The target was an HPt domain-containing protein from Sphingomonas, of which this sequence may be a single domain: MAEFEARMAVLRERFAVRARGDAGLVEAHARNGDRSALRDLCHALAGTAGMFGFSALGDAAGAVEDAVDEGVAEVQLQHLVTQLLAEVQRLPQGR

Its site was a mostly helical surface on which charged side chains lay among nonpolar ones. The binder was an antibody Fv, with these starting heavy and light chains: VH: QVQLQQSGPELEKPGASVKISCKASGYDFLEYSMNWVKQSHGKSLEWIGLIFPLLGIISYNQKFRGKATLTVDKSSSTAYMDLLSLTSEDSAVYFCARQDIFLGDLDYWGSGTPVTVSS VL: DIELTQSPAIMSASPGEKVTMTCSASSSVSYIHWYQQKSGTSPKRWIYDTSNLASGVPGRFSGSGSGNSYSLTISSVEAEDDATYYCQQYNPLRATFGSGTKVEIK

Co-folded model of the target and the binder:
Amino acid sequence: MAEFEARMAVLRERFAVRARGDAGLVEAHARNGDRSALRDLCHALAGTAGMFGFSALGDAAGAVEDAVDEGVAEVQLQHLVTQLLAEVQRLPQGR
Amino acid sequence: QVQLQQSGPELEKPGASVKISCKASGYDFLEYSMNWVKQSHGKSLEWIGLIFPLLGIISYNQKFRGKATLTVDKSSSTAYMDLLSLTSEDSAVYFCARQDIFLGDLDYWGSGTPVTVSS
Amino acid sequence: DIELTQSPAIMSASPGEKVTMTCSASSSVSYIHWYQQKSGTSPKRWIYDTSNLASGVPGRFSGSGSGNSYSLTISSVEAEDDATYYCQQYNPLRATFGSGTKVEIK
């Protein structure tokens, strides 16, 4: 129990570091209109976030992925990207 | 220091099975996934699958479903791969490699286990 | 599944030359890593997350790219760079290797 939770805490910190690094790529892909790259990165984020207890981030990433797949308008896509970036900012800072 | 020690060379007949091992040391075995990679002589690298011991997650390349089975022994920090129903096409060197499950880079590799299937 | 195509498959270079090889993906990928493999040995992580050099990798190596096109460059090759270089992509819980670029130093 305690050992499992300690390992999960380590992994959550590593996830947060990775996700903060990815935020710059999310912004760049969105800015460049590279919806395929944005979709793939959001798929990766959604796929791992929930495993480690970051369900809000996972849901936000999944929403961007779904929006790209559905071909939603740029205004809506930018709104979803902004929400995803906000969830990344809420991740633990690592200490 | 991180080390991945693989079991020695195998020589098998068609139709046999083989189990190869990868003993990990120098890190917390449960916090990284372990990947298996095939390299036939003179050929490129081919990803077989991964196992993440902490959460019991296993993922296979579709080409190797039914051919390869991945397991671990957590108490000995050892990963295993079983290859079933061997044919000459299974003759290759098989590597284990440690992976950060988030970034997916393979930062430490075993020395490889040669498997030769006689024709 | 994502396919990775590396170009060229084989190249020759003389010491001091600049070498560039490419890794093209069948669709956009976010994580690309590079491995060096010398004949008869295990691959070694060489460049990770597009552009970060692994520990001990000489500064003459660099990586770049985005979307579906990535490259590895050696600014001034040396004899010890004679090897095969593989790219690898990762989508959560799944990976693919490229076909490899063999660099021969003359």

Residues are numbered sequentially along each chain, not by an antibody scheme. Binder residues are labelled heavy or light, and all others belong to the target. Every structure and binding effect described here was computed, not measured.

In the starting design, heavy CDR-H1 lay against target R7 and R14, while CDR-H2 covered F4, M8, L11, M51 and F52. CDR-H3 reached the stretch from L11 to R18, along with T48 and F52. The light chain met R18, S36, A37, A44 and T48.

The first variant was light S30→Y, at a CDR-L1 serine that only grazed target A37, D40 and L41. It was a poorer predicted binder than the starting design. The tyrosine packed against A44, but that contact apparently did not repay the cost of fitting a large ring where a small polar group had been.

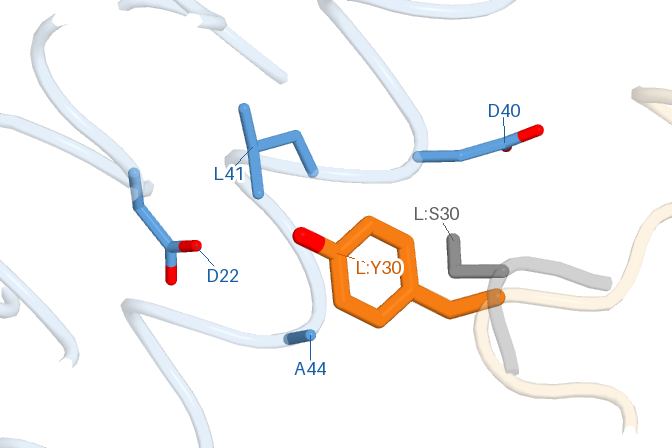
Light S30→Y near target D22, D40, L41 and A44, with the old binder laid onto the new pose, the old side chain gray, the new one orange and target residues blue. Here and below, any dashes link polar atoms that lie close in one sampled model; the text goes by what most predictions agree on, which may be fewer bonds.

Heavy Y32→R replaced a CDR-H1 tyrosine that packed against target R14. The edit was predicted to weaken binding. It put a positive charge close to R14, and heavy E31 lost its backbone hydrogen bond to that residue. An aromatic ring can lie comfortably against an arginine, whereas a second arginine probably repelled it.

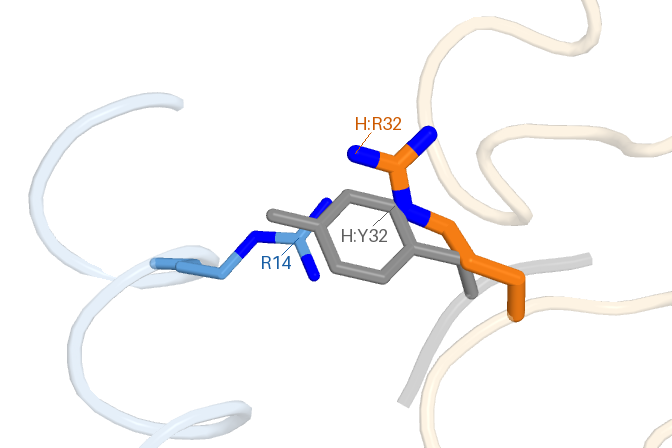
Heavy Y32→R beside target R14.

Heavy L103→A shortened a CDR-H3 leucine that rested on target R18. Predicted binding was stronger, and the variant became the best design so far. The alanine hardly reached R18, but light Y31 now packed against that arginine and heavy F102 made a backbone hydrogen bond to it. Heavy E31 also gained a salt bridge to R14. Removing bulk may have let the neighbouring residues settle closer to the target.

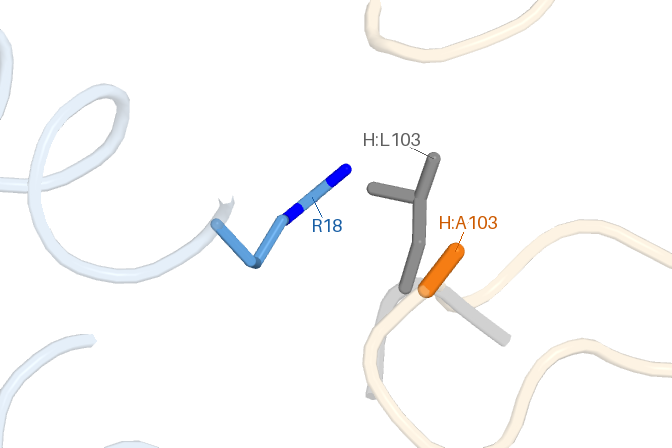
Heavy L103→A beside target R18.

Next came heavy Q99→T + light S28→G. The CDR-H3 glutamine had no consistent target contact, while the CDR-L1 serine packed against S36 and A37 and made a backbone hydrogen bond to S36. The pair gave a better predicted binder, and both edits were carried forward. The threonine also made no lasting contact, and the glycine kept only the hydrogen bond. Light N91 gained packing on D40 and A44 and a hydrogen bond to the A44 backbone. Glycine may have eased the light chain's approach, although this variant could not separate the two edits.

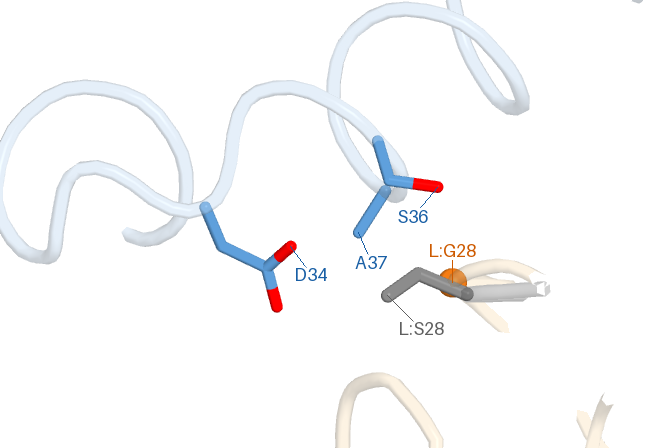
Light S28→G near target D34, S36 and A37.

Light P92→I changed a CDR-L3 proline that lay against target H43 and A44. This was predicted to strengthen binding and was kept. The isoleucine packed on G47 and M51, and light L93 joined it on M51, although several light-chain contacts with D40 were lost. A glycine leaves a helix surface open, and a longer nonpolar side chain probably made good use of that space beside the methionine.

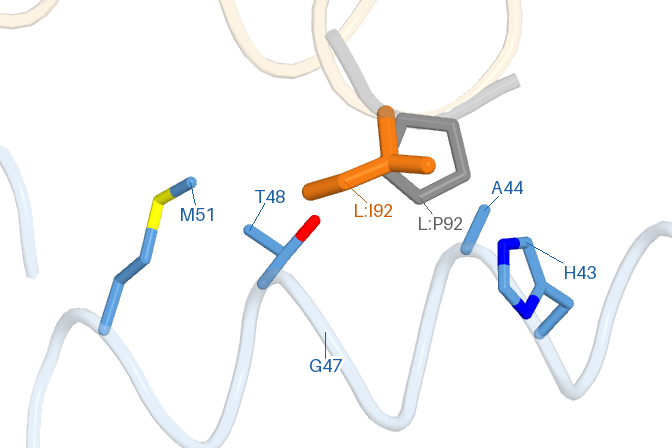
Light P92→I near target H43, A44, G47, T48 and M51.

Heavy D28→W removed a CDR-H1 aspartate that both packed against target R7 and formed a salt bridge with it. Predicted binding was much weaker than in the best design so far. The tryptophan still touched R7, but the pose shifted, and heavy L30, E31 and Y32 lost their packing on R7 or R14. Heavy E31 took up a salt bridge to R7, which apparently could not make up for exchanging a small acid for a bulky neutral ring.

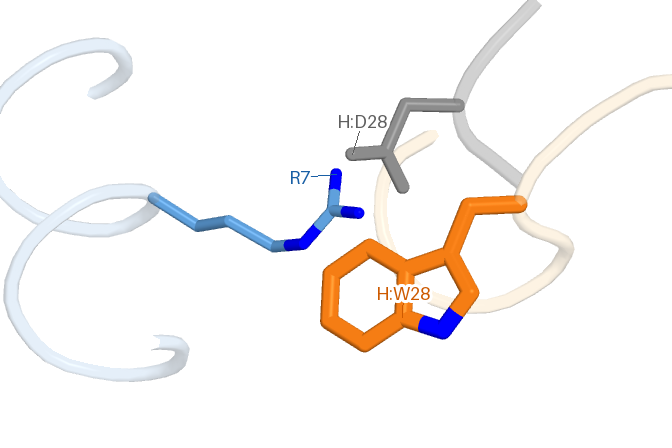
Heavy D28→W beside target R7.

In heavy L30→A + light G28→S, the leucine had packed on target R7 and the glycine had made its backbone hydrogen bond to S36. The result was a far poorer predicted binder. The alanine scarcely reached R7, and heavy D28 lost its packing there too. The serine, no longer bonded to S36, merely brushed L25 and H29. Both edited sites had loosened, so neither edit could be assigned the whole loss.

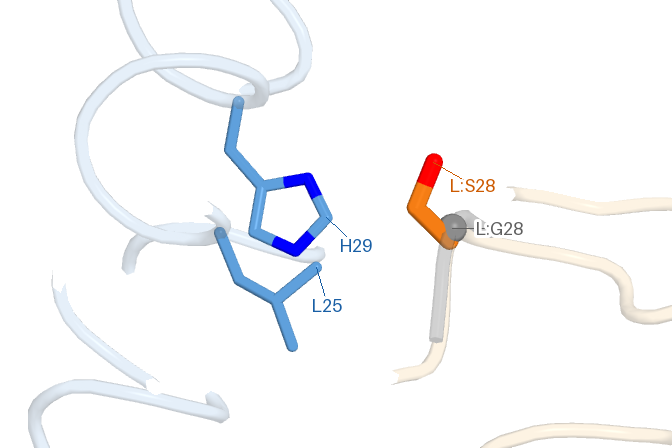
Light G28→S near target L25 and H29, with the old binder laid onto the new pose.

Light S27→N altered a CDR-L1 serine in only marginal contact with target S36. Predicted binding was essentially unchanged, and the serine was retained. The asparagine was just as peripheral, which suggested that either small polar residue would serve here.

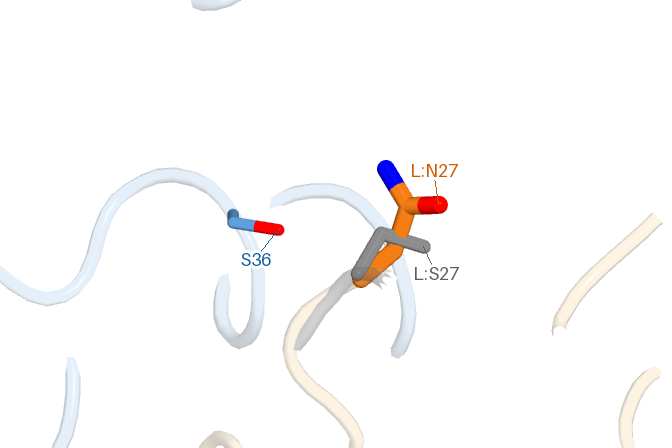
Light S27→N beside target S36.

Light G28→S + light N91→Q combined edits in two loops. The glycine bonded to target S36, while the CDR-L3 asparagine packed on A44 and, in the best design so far, hydrogen-bonded to both the side chain and backbone of D40. Together the edits were predicted to weaken binding greatly. The serine moved onto A37 and D40, making a backbone hydrogen bond to the latter, and the glutamine kept only the A44 packing. Its extra methylene may have misplaced the amide, though the effect was not isolated.

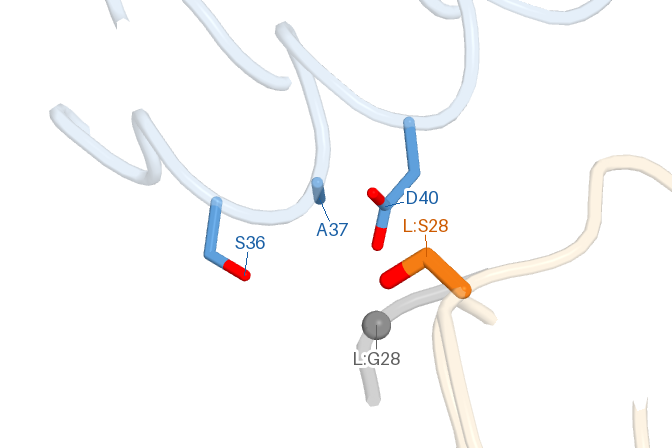
Light G28→S near target S36, A37 and D40.

Heavy D100→A + light G28→R replaced the CDR-H3 aspartate that formed a salt bridge with target R14 and the glycine bonded to S36. Predicted binding fell sharply. The pose shifted, leaving the alanine barely in reach of R14 and the new arginine skimming L25, A28, H29 and N32. Heavy E31 also lost its salt bridge to R14. The missing charge, the added bulk or both could have been responsible.

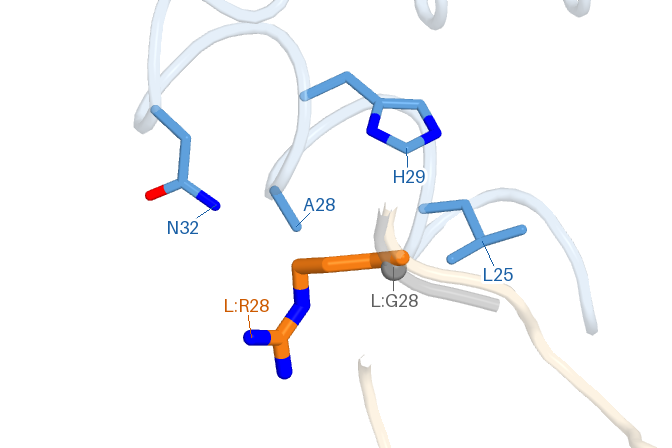
Light G28→R near target L25, A28, H29 and N32, with the old binder laid onto the new pose.

Heavy F102→W enlarged the CDR-H3 phenylalanine that nestled among target L11, R14, F15, R18, T48 and F52. This variant was a much poorer predicted binder. The tryptophan kept most of that packing and hydrogen-bonded to the L11 backbone, but heavy E31 lost both its salt bridge and its hydrogen bond to R14. The pocket seemed closely matched to phenylalanine, so a larger ring may have fitted only by disturbing its surroundings.

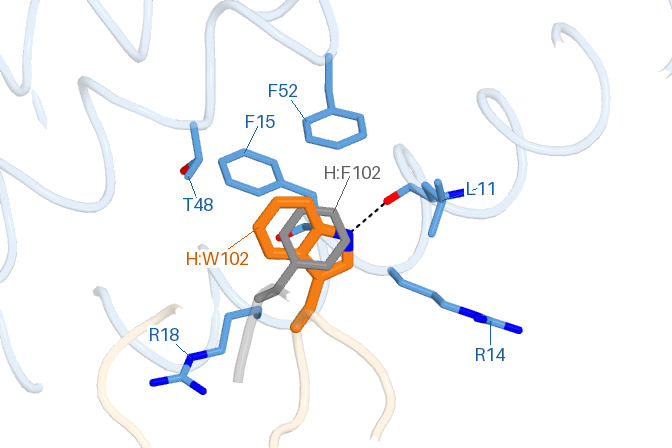
Heavy F102→W among target L11, R14, F15, R18, T48 and F52.

Light Y31→K + light D49→E changed two partners of target R18. The CDR-L1 tyrosine packed on R18 and L25 and hydrogen-bonded to D22, while the CDR-L2 aspartate formed a salt bridge with R18. Predicted binding was weaker. The glutamate preserved its bridge, and the lysine stayed on L25 and gained a bridge to D22, but also brought its positive charge near R18. That repulsion and the loss of the ring were plausible causes, though neither edit was tested alone.

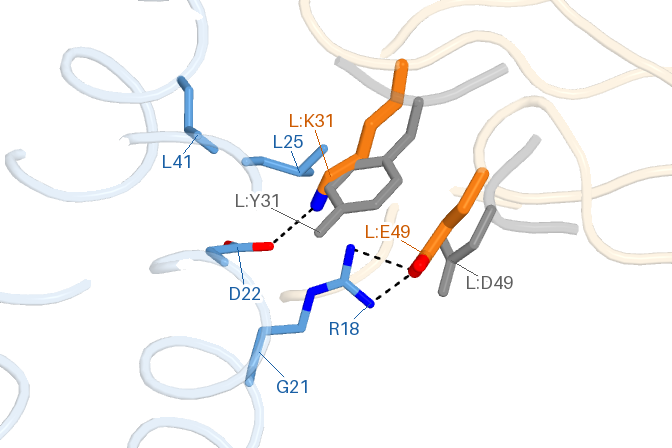
Light Y31→K + light D49→E near target R18, G21, D22, L25 and L41.

Heavy D28→Y + heavy F102→V exchanged the aspartate paired with target R7 and the phenylalanine in the pocket between L11 and F52. The combination was predicted to weaken binding severely. The tyrosine packed on R7 without a salt bridge, and the valine touched F15, R18 and F52 but no longer L11, R14 or T48. Lost charge pairing and an underfilled pocket probably both mattered, in unknown proportions.

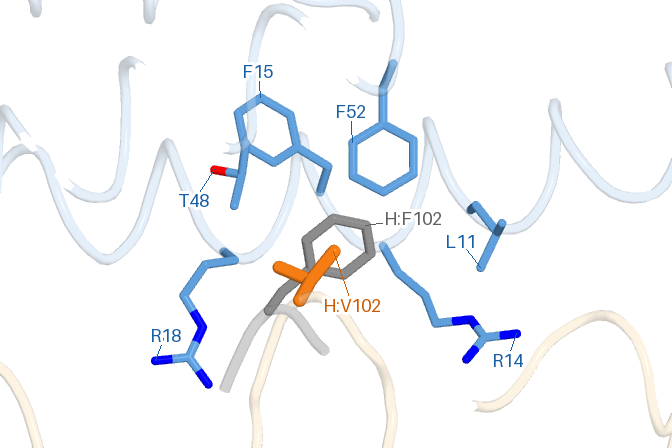
Heavy F102→V among target L11, R14, F15, R18, T48 and F52.

Light G28→S was then made alone, at the glycine whose backbone bonded to target S36. It gave a poorer predicted binder. The serine packed on S36 and A37 but lacked the hydrogen bond, suggesting that the loop sat best with no side chain here. This supported a role for glycine in the earlier gain. The loss was also smaller than when the same edit accompanied heavy L30→A or light N91→Q, implying that those edits carried costs of their own.

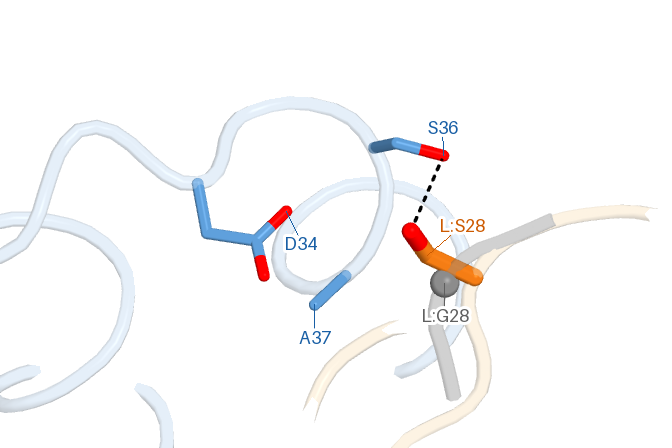
Light G28→S near target D34, S36 and A37.

Light G28→N put an amide side chain at the same position facing target S36. Predicted binding was far weaker. The asparagine hydrogen-bonded to S36 and packed on A37, but light S30 lost its contacts with H29 and L41, and heavy E31 lost its bridge to R14. As with serine, new local contacts apparently counted for less than the close fit or backbone freedom that glycine allowed.

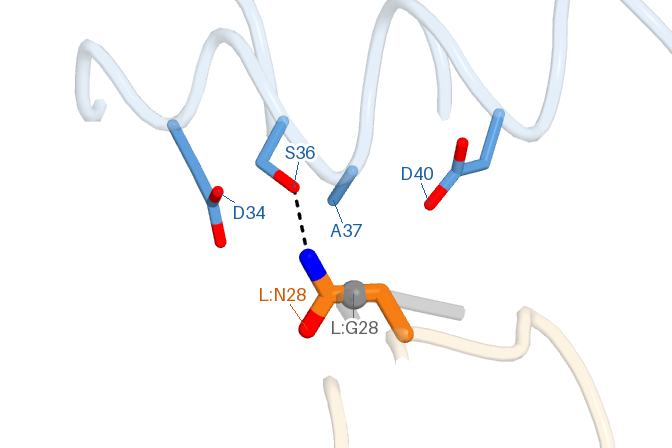
Light G28→N near target D34, S36, A37 and D40.

Heavy D100→S changed only the aspartate that paired with target R14. This edit was predicted to weaken binding substantially. The serine made little contact with R14, and heavy E31 lost its salt bridge and hydrogen bond there as well. A hydroxyl seemed no substitute for the negative charge, which probably helped position R14 for its other partners.

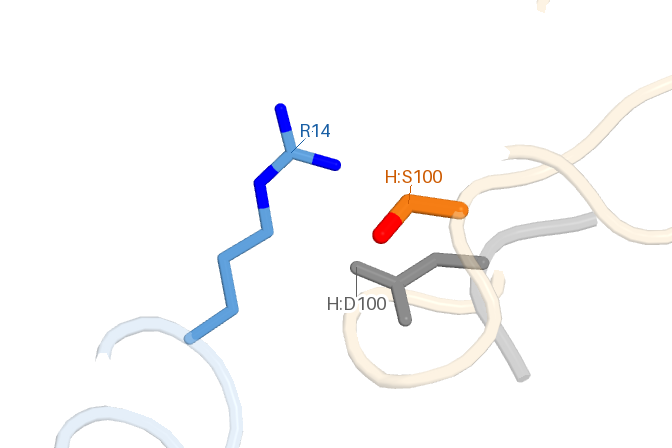
Heavy D100→S beside target R14.

Light I92→L swapped the isoleucine on target G47 and M51 for its isomer. Predicted binding stayed about the same, so isoleucine remained. The leucine packed on H43 and G47, suggesting that this patch accepted a nonpolar side chain of that size with either branching pattern.

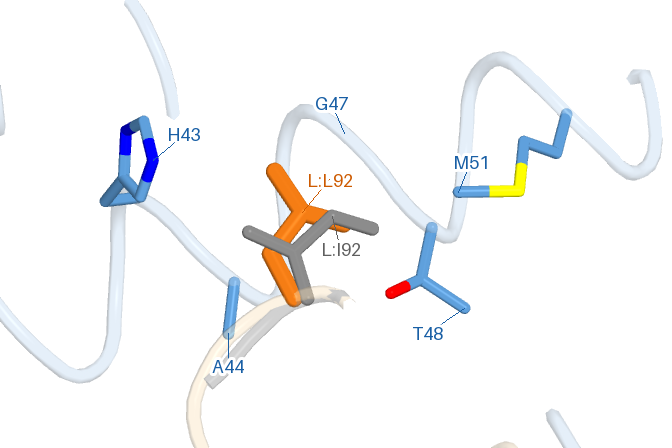
Light I92→L near target H43, A44, G47, T48 and M51.

The best design overall carried heavy Q99→T + heavy L103→A + light S28→G + light P92→I. It was a far better predicted binder than the starting design, and its interface was modelled with confidence. Its sequences were: VH: QVQLQQSGPELEKPGASVKISCKASGYDFLEYSMNWVKQSHGKSLEWIGLIFPLLGIISYNQKFRGKATLTVDKSSSTAYMDLLSLTSEDSAVYFCARTDIFAGDLDYWGSGTPVTVSS VL: DIELTQSPAIMSASPGEKVTMTCSASSGVSYIHWYQQKSGTSPKRWIYDTSNLASGVPGRFSGSGSGNSYSLTISSVEAEDDATYYCQQYNILRATFGSGTKVEIK

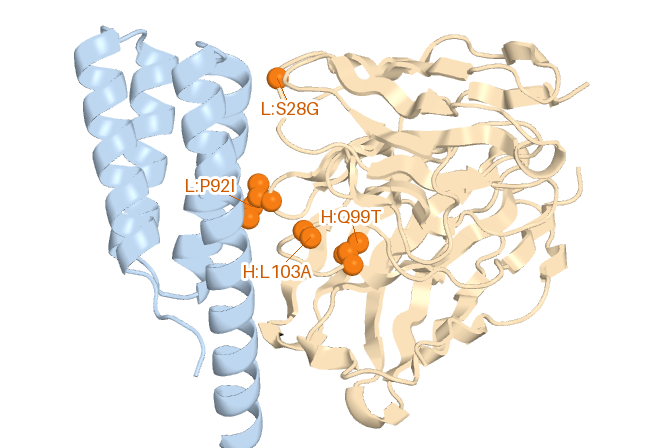
The final complex, with the target pale blue, the binder pale orange and the side chains that differ from the start shown as orange spheres.

Against this target, the predictions favored a binder that met the exposed arginines with acids and neutral packing groups. Heavy D28 and L30 served R7, heavy D100, E31 and Y32 served R14, and light D49 and Y31 served R18. Between these, phenylalanine at heavy 102 suited the pocket lined by L11, F15, T48 and F52, with the CDR-H2 residues heavy F52, L54 and L55 covering adjacent nonpolar surface.

The predictions also favored alanine at heavy 103, glycine at light 28, and isoleucine or leucine at light 92 over target G47. Serine at light 30 and asparagine at light 91 supplied hydrogen bonds to H29 and D40. They disfavored positive charges beside the arginines, removal of the acids at heavy 28 and 100, resizing of heavy F102, and added bulk at light 28 or 30, even when the new side chain made contacts of its own.